# A nanobody against Replication protein A 14 kDa subunit, mutant by mutant

Our target was the Replication protein A 14 kDa subunit from Heteroscleromorpha, possibly a single domain of it.

Target sequence: MDGPKTRVNFSMLPKHAGQYVCVVGKNLGVGPGGMTLSLETSDQQKMTAHFSKPQKDPLSAYVELVGKVGPDLSLQVERAVSFGSEFDLDAYNEVVQLSAQLPAIFPSSSY

Starting nanobody, numbered sequentially along the chain: EVQLVESGGGLVQAGGSLRLSCVASGITVELAAMAWYRQPPGNERDWVATIYGDFIKYADSVKGRFTVSRDNAKNTLYLQMNSLEPEDTATYYCWDVNNDIWGQGTLVTVSS

Structure prediction before any mutation:
């Protein structure tokens, strides 16, 4: 099912519970068995991302995660993409905040 | 360092009530995303409830019987459990969603 995914930071997750979202953040490390990832969001919060299979390939320092927001405000990841060793999370957070205030101008990203 | 200590568990008869406490240090409970989980004997941990700001959500199995709340002056998270049933028997844990920190748990046993 193709469709735009809303780009969010941590503070926006409650409004998207049960929905698919796109989160970009800093990779803080993969948990035991490769089943989780700790992520620092663009609004400087930490969150847990869950994979359906062990994550075997190394992810870069910055990543994009697409997944479904869980009721515990974790993310059930469908897709993870490496964004490399440098990324401007502050600028990203400003765009995310503006898109939440002005949804008619900032349509959801398809990826 | 974040630490979470649960208390208030014990033995209660079916239909009874208990209030669990989770005292936190190293975080401010008012500002944190916090959750309750439970682990029945011999089973996996199950999600029970989440609180973050005005966001509060419950598992279907406890909705209407359990209430999560905070006392910000005591930096404490609560789980009020009413109309308890034997299937509510479990070790209950609080979880700091942001830092992925768990408490040690408090055992609740509901007898029939």
């Amino acid at each position: 099912m193709d469709g735009p995914k809303t780009r969010v930071n941590f503070s926006m997750l409650p409004k998207h519970a049960g929905q698919y979202v796109c989160v970009v953040g800093k990779n803080l490390g993969v948990g035991p068995g490769g089943m989780t990832l700790s992520l620092e969001t663009s609004d400087q919060q930490k969150m847990t991302a869950h994979f359906s299979k062990p994550q075997k390939d190394p992810l870069s320092a910055y990543v994009e995660l697409v997944g479904k927001v869980g009721p515990d405000l974790s993310l059930q990841v469908e897709r993870a993409v490496s964004f490399g060793s440098e990324f401007d999370l502050d600028a990203y957070n400003e765009v995310v905040q503006l898109s939440a205030q002005l949804p008619a101008i900032f349509p959801s990203s398809s990826y | 360092e974040v630490q979470l200590v649960e208390s208030g568990g014990g033995l209660v008869q079916a239909g009874g009530s208990l209030r669990l406490s989770c005292v936190a240090s190293g975080i401010t409970v008012e500002l944190a995303a916090m959750a309750w989980y439970r682990q029945p004997p011999g089973n996996e941990r199950d999600w029970v409830a989440t609180i973050y700001g005005d966001f509060i959500k419950y598992a279907d199995s406890v909705k209407g019987r359990f209430t999560v709340s905070r006392d910000n002056a005591k930096n404490t998270l609560y789980l009020q459990m009413n109309s308890l049933e034997p299937e509510d028997t479990a070790t209950y844990y609080c979880w700091d969603v942001n830092n992925d920190i768990w408490g040690q748990g408090t055992l609740v046993t509901v007898s029939s």

Every structure and outcome here came from a computational model's view of the interface, and none was measured at the bench.

## 1. p.Asn98Thr

We began in CDR3 with p.Asn98Thr, which ranked far worse than the starting design, our first reference. The binder's Asn98 had donated a hydrogen bond to the backbone of target Lys46, whereas the mutant could not be placed with confidence. Threonine carries its polar group closer to the main chain, so it may have lacked the reach of the amide.

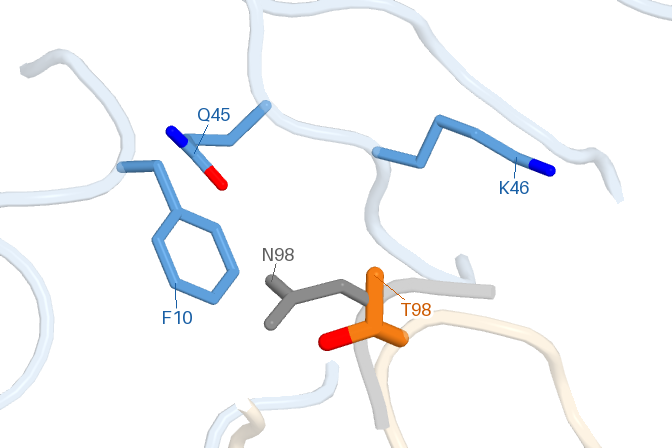
Close-up of p.Asn98Thr, with the old side chain in gray, the new one in orange, and target Phe10, Gln45 and Lys46 in blue. In every panel, a dashed line is a polar contact in that particular model; the text counts only contacts that most of the models share.

## 2. p.Phe55Ile

Over in CDR2, p.Phe55Ile gave a poorer predicted binder. The phenylalanine ring had rested on a nonpolar patch formed by target Pro14, Ala17 and Leu73. Isoleucine is also hydrophobic, which suggested that shape mattered too, although the mutant's position was too uncertain to show how.

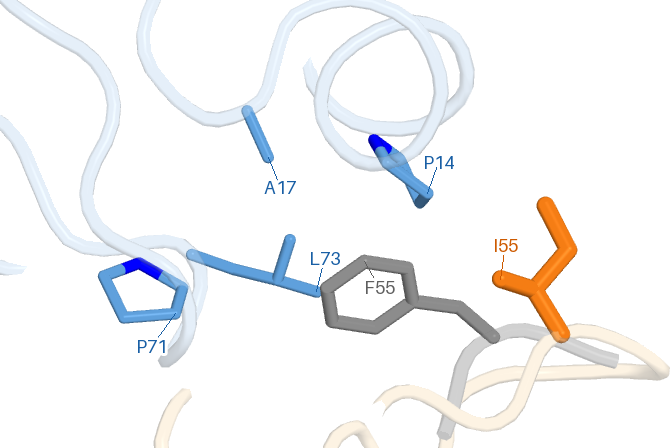
The p.Phe55Ile substitution beside target Pro14, Ala17, Pro71 and Leu73.

## 3. p.Phe55Lys

At the same position, the predicted effect of p.Phe55Lys was strongly negative, and no reliable complex emerged. A flexible chain ending in a charge was probably ill suited to the target's proline, alanine and leucine, whose side chains could not compensate it for lost water.

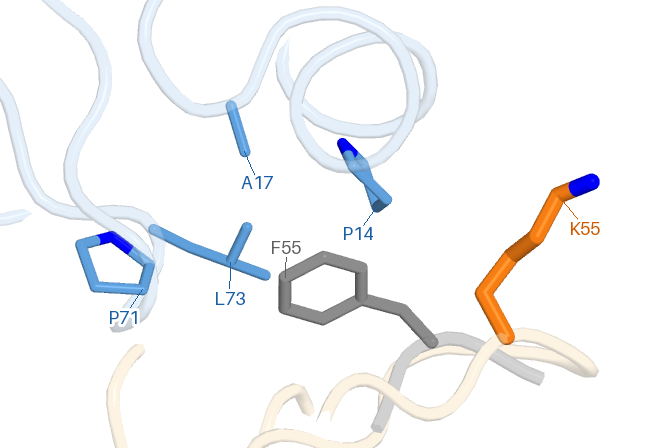
The p.Phe55Lys substitution with target Pro14, Ala17, Pro71 and Leu73.

## 4. p.Ala33Thr/p.Lys57Phe

The double mutant p.Ala33Thr/p.Lys57Phe ranked worse. In the reference, Ala33 of CDR1 had touched target Phe10, and Lys57 of CDR2 had leaned against target Pro71. Both replacements were bulkier, so crowding was possible, but the modelled arrangement was doubtful and neither substitution could be blamed individually.

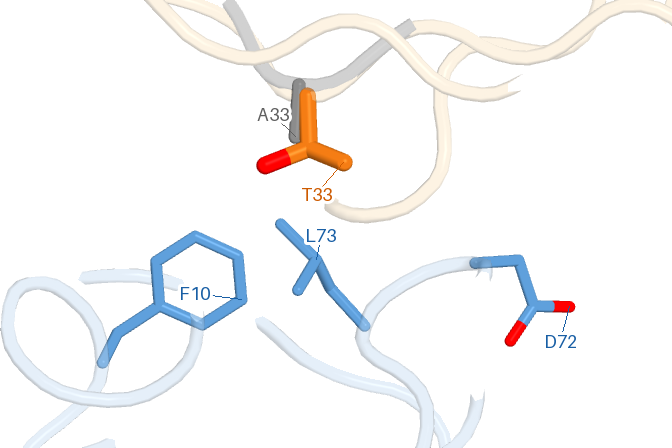
The p.Ala33Thr substitution, with the mutant superimposed on the reference pose, near target Phe10, Asp72 and Leu73.

## 5. p.Thr50Val

Next came p.Thr50Val in CDR2, with a negative predicted effect. The binder's Thr50 had hydrogen-bonded to the backbone of target Pro71 while nestling against target Asp72 and Leu73. Valine has nearly the same shape, with a methyl replacing the hydroxyl. That pointed to the missing hydrogen bond, though there was no dependable structure to confirm it.

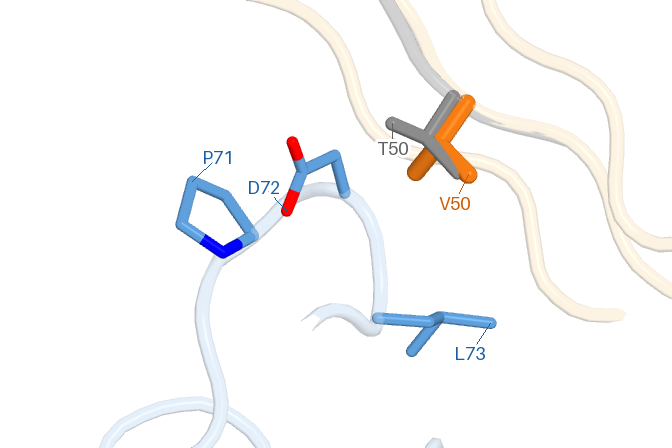
The p.Thr50Val substitution next to target Pro71, Asp72 and Leu73.

## 6. p.Thr50Asn/p.Phe55Tyr

Changing two CDR2 residues, p.Thr50Asn/p.Phe55Tyr produced a much poorer predicted binder with no convincing placement. Asparagine may have missed threonine's bond to the backbone of target Pro71. Alternatively, tyrosine's hydroxyl may have sat badly against target Pro14, Ala17 and Leu73. We could not separate these possibilities.

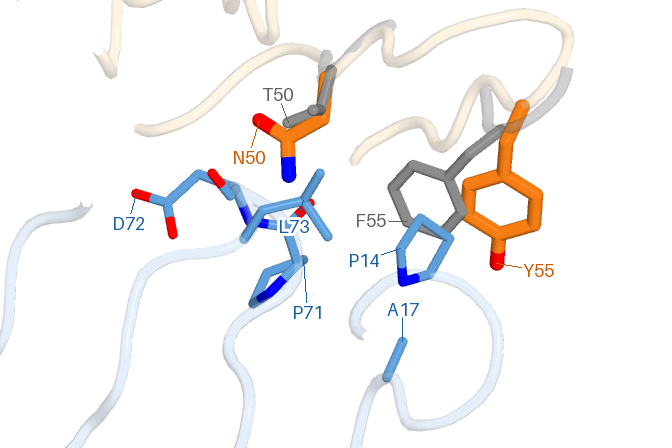
The p.Thr50Asn/p.Phe55Tyr mutant overlaid on the reference pose, with target Pro14, Ala17, Pro71, Asp72 and Leu73.

## 7. p.Val97Arg/p.Asn98Asp

Back in CDR3, p.Val97Arg/p.Asn98Asp ranked worse. The binder's Val97 had only grazed target Lys46, Thr48, Asp72 and Leu73, and the mutant's contacts remained unresolved. Arginine may have been too large, or aspartate, lacking an amide donor, may have forfeited the bond to the target's Lys46 backbone.

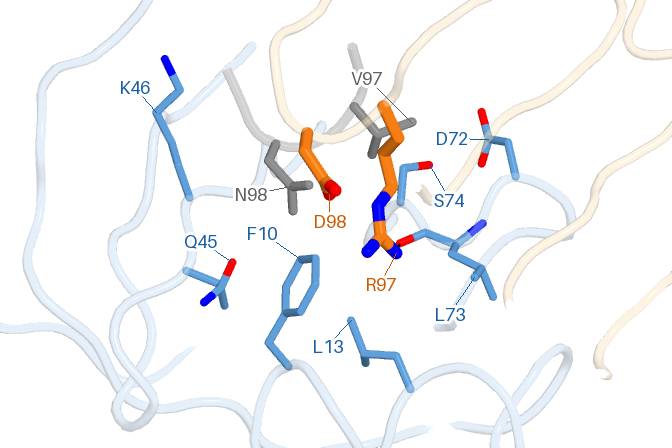
The p.Val97Arg/p.Asn98Asp pair among target Phe10, Leu13, Gln45, Lys46, Asp72, Leu73 and Ser74.

## 8. p.Asp100Gly

Further along CDR3, the predicted effect of p.Asp100Gly was essentially neutral, so the starting design remained the reference. Aspartate and glycine alike merely brushed target Thr48, while the binder's framework Tyr37 gained packing against target Asp72. The acidic side chain at position 100 apparently contributed little in this setting.

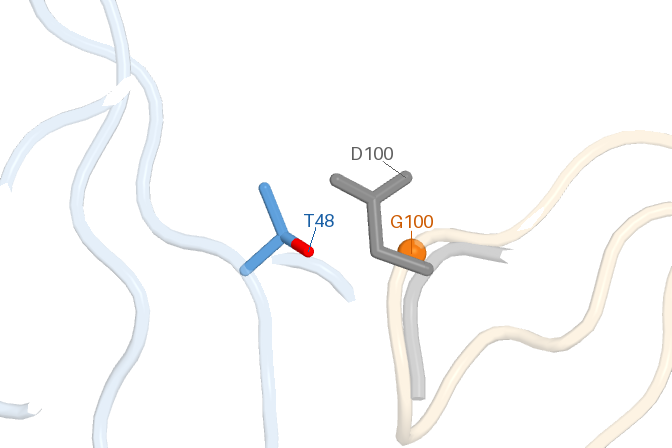
The p.Asp100Gly substitution alongside target Thr48.

## 9. p.Lys57Leu/p.Asn98Gly

The mutant p.Lys57Leu/p.Asn98Gly ranked better and became the reference, carrying both substitutions forward. The binder's Leu57 kept the contact with target Pro71, now using a wholly nonpolar side chain. Gly98 gave up asparagine's hydrogen bond and only skimmed target Lys46, Met47 and Thr48.

Nearby, the binder's Trp95 settled against target Thr48 and Ser74, and its Val97 backbone bonded to target Thr48. Glycine may have let CDR3 shift, or leucine may have suited the proline better. Neither was tested alone.

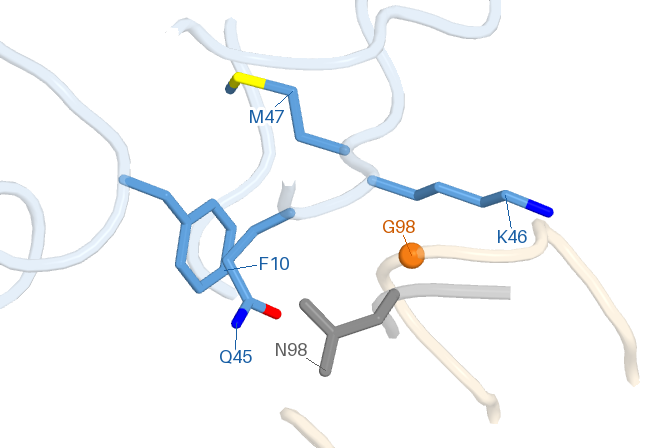
The p.Asn98Gly substitution facing target Phe10, Gln45, Lys46 and Met47.

## 10. p.Gly98Lys

Against this new reference, p.Gly98Lys was a far poorer predicted binder. Glycine had lain lightly along the target strand from Lys46 to Thr48, but with lysine no trustworthy arrangement appeared. A positive charge close to target Lys46 was one plausible cause.

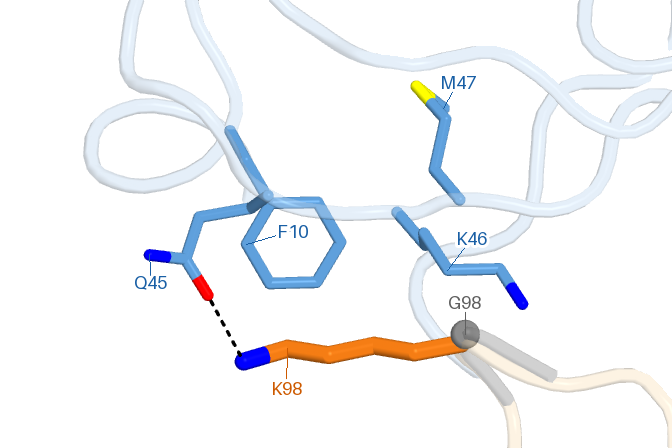
The p.Gly98Lys substitution near target Phe10, Gln45, Lys46 and Met47.

## 11. p.Gly98Thr

With p.Gly98Thr, the predicted effect was negative. Unlike glycine, threonine packed against target Phe10 and formed a main-chain hydrogen bond with the backbone of target Lys46. The binder's Phe55 also picked up target Ala17.

However, binder Trp95 lost its packing on target Ser74, and binder Val97 and Asn99 lost their hydrogen bonds to target Thr48 and Lys46, respectively. The branched residue seemed to gain local contacts at the expense of the surrounding loop.

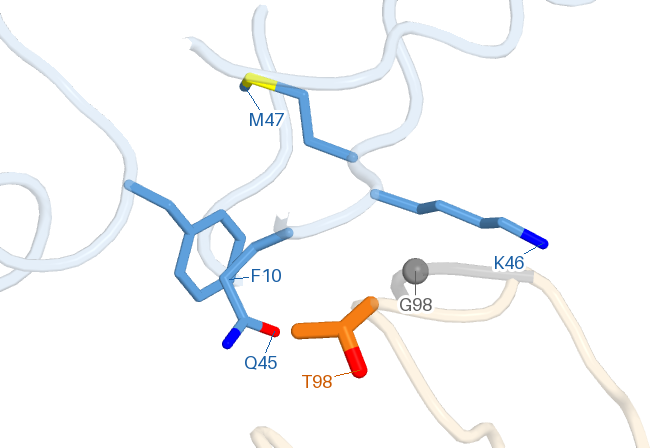
The p.Gly98Thr substitution beside target Phe10, Gln45, Lys46 and Met47.

## 12. p.Tyr52Trp

In CDR2, p.Tyr52Trp ranked far worse. The binder's Tyr52 had spanned the target's helical residues Phe10 and Pro14 and its strand residue Leu73. The mutant found no well-defined position, perhaps because tryptophan's fused rings did not fit the space that tyrosine had occupied.

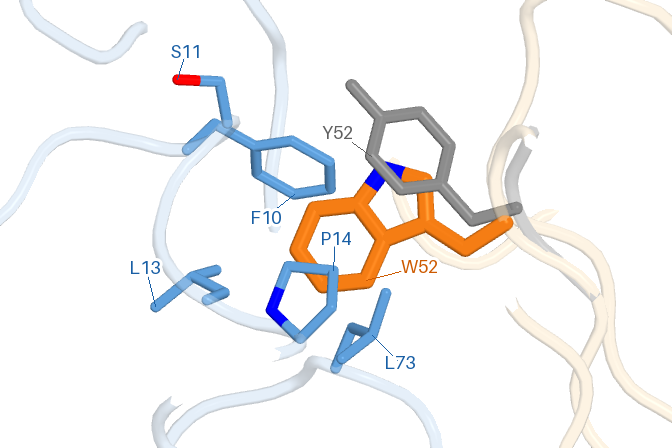
The p.Tyr52Trp mutant laid over the reference pose, with target Phe10, Ser11, Leu13, Pro14 and Leu73.

## 13. p.Gly98Gln

Then came p.Gly98Gln, a much better predicted binder, which took over as the reference. Where glycine had hardly met the target, glutamine packed against target Phe10 and Lys46 and hydrogen-bonded to target Gln45 and the Lys46 backbone.

Why might glutamine have suited this spot? It is longer than asparagine, uncharged unlike lysine, and free of threonine's branch near the main chain. That combination plausibly let its stem pack while its amide reached polar partners.

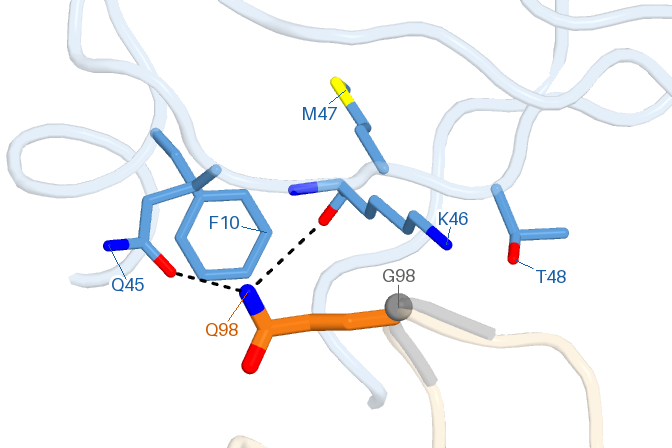
The p.Gly98Gln substitution with target Phe10, Gln45, Lys46, Met47 and Thr48.

## 14. p.Gly53Arg

The CDR2 substitution p.Gly53Arg left the ranking about unchanged and was not kept. Neither residue made lasting contact with the target, which probably explained why so large a change in size and charge was tolerated.

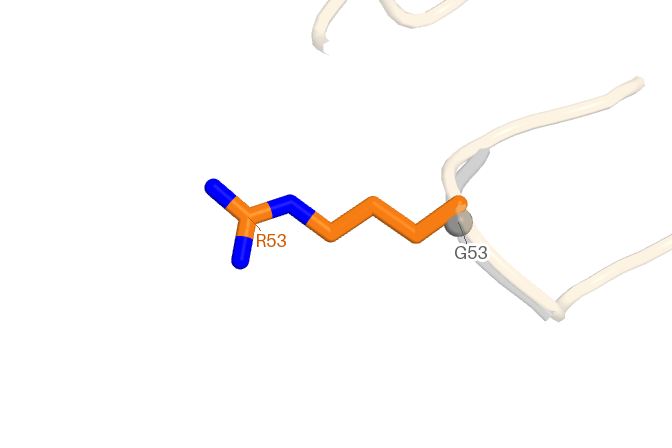
The p.Gly53Arg substitution, with no target residue close enough to be drawn.

## 15. p.Gln98Ala

Shortening a side chain with p.Gln98Ala had a strongly negative predicted effect. Alanine still touched target Lys46, but lost the packing on target Phe10 and the hydrogen bonds to target Gln45 and the Lys46 backbone. The binder's Asn99 also lost its bond to target Lys46, while its Val97 gained contact with target Leu73. This supported the idea that the outer part of glutamine did the useful work.

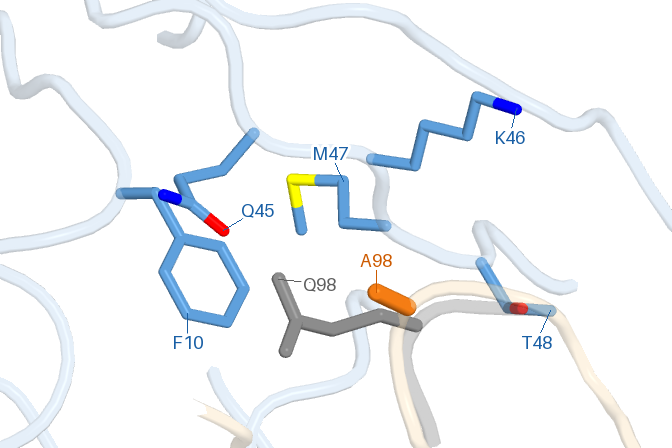
The p.Gln98Ala substitution among target Phe10, Gln45, Lys46, Met47 and Thr48.

## 16. p.Trp95Phe

At the base of CDR3, p.Trp95Phe ranked better and became the reference. Tryptophan had pressed on target Thr48, His50 and Asp72, whereas phenylalanine scarcely reached Asp72.

Meanwhile, the backbone of binder Gln98 gained hydrogen bonds to both the backbone and side chain of target Thr48. The bond from binder Val97 to that threonine disappeared, as did the packing of Gln98 on target Lys46. The smaller ring may have allowed the loop to align more favorably with the target strand.

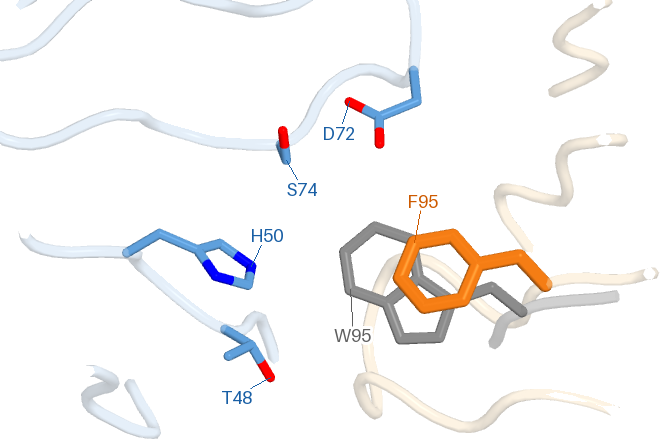
The p.Trp95Phe substitution near target Thr48, His50, Asp72 and Ser74.

## 17. p.Tyr52Leu

The CDR2 mutant p.Tyr52Leu was a far poorer predicted binder. Leucine met the same target residues as tyrosine, namely Phe10, Pro14 and Leu73, so its own partners did not explain the result.

Elsewhere, binder Trp47, Phe55 and Leu57 lost their packing on target Asp72, Leu73 and Pro71, respectively, and Phe55 picked up target Lys15. Tyrosine's flat ring may have helped keep this whole face seated.

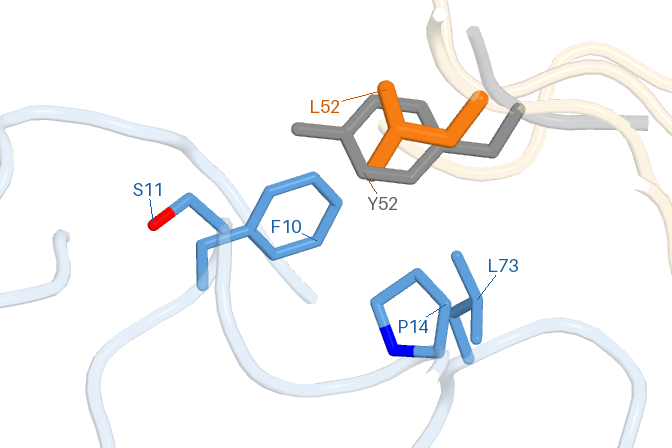
The p.Tyr52Leu substitution beside target Phe10, Ser11, Pro14 and Leu73.

## What the predictions favored

The best design overall was mutant 16, which carried p.Lys57Leu/p.Trp95Phe/p.Asn98Gln relative to the start. It ranked far better than the starting nanobody, and its interface was predicted with confidence.

Final sequence: EVQLVESGGGLVQAGGSLRLSCVASGITVELAAMAWYRQPPGNERDWVATIYGDFILYADSVKGRFTVSRDNAKNTLYLQMNSLEPEDTATYYCFDVQNDIWGQGTLVTVSS

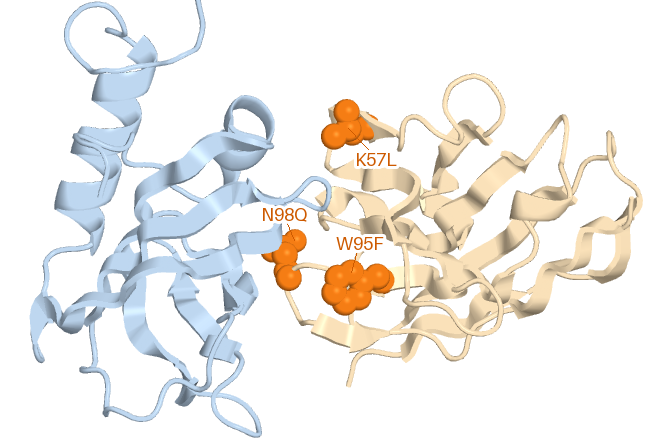
The whole final complex, with the target in pale blue, the binder in pale orange, and the side chains of p.Lys57Leu/p.Trp95Phe/p.Asn98Gln as orange spheres.

So what did this target want from a binder? Over the nonpolar patch of target Phe10, Pro14 and Leu73, the predictions favored single aromatic rings, supplied by binder Tyr52 and Phe55, with little Ala33 alongside. At the target's Pro71–Asp72 loop, they favored the hydroxyl of binder Thr50 and accommodated Leu57. The framework residues Tyr37 and Trp47 also held that loop, but were never varied.

Along the target strand from Gln45 to Thr48, the predictions favored a long, neutral amide at binder position 98 and phenylalanine over tryptophan at 95, with the CDR3 backbone bonding to the strand. Binder Asn99 and Asp100 added contacts to target Lys46 and Thr48, and Val97 rested on target Asp72 and Ser74.

The substitutions tried at binder positions 53 and 100 made little difference. On these predictions, the choices to avoid were valine at 50, tryptophan or leucine at 52, isoleucine or lysine at 55, and threonine, lysine or alanine at 98.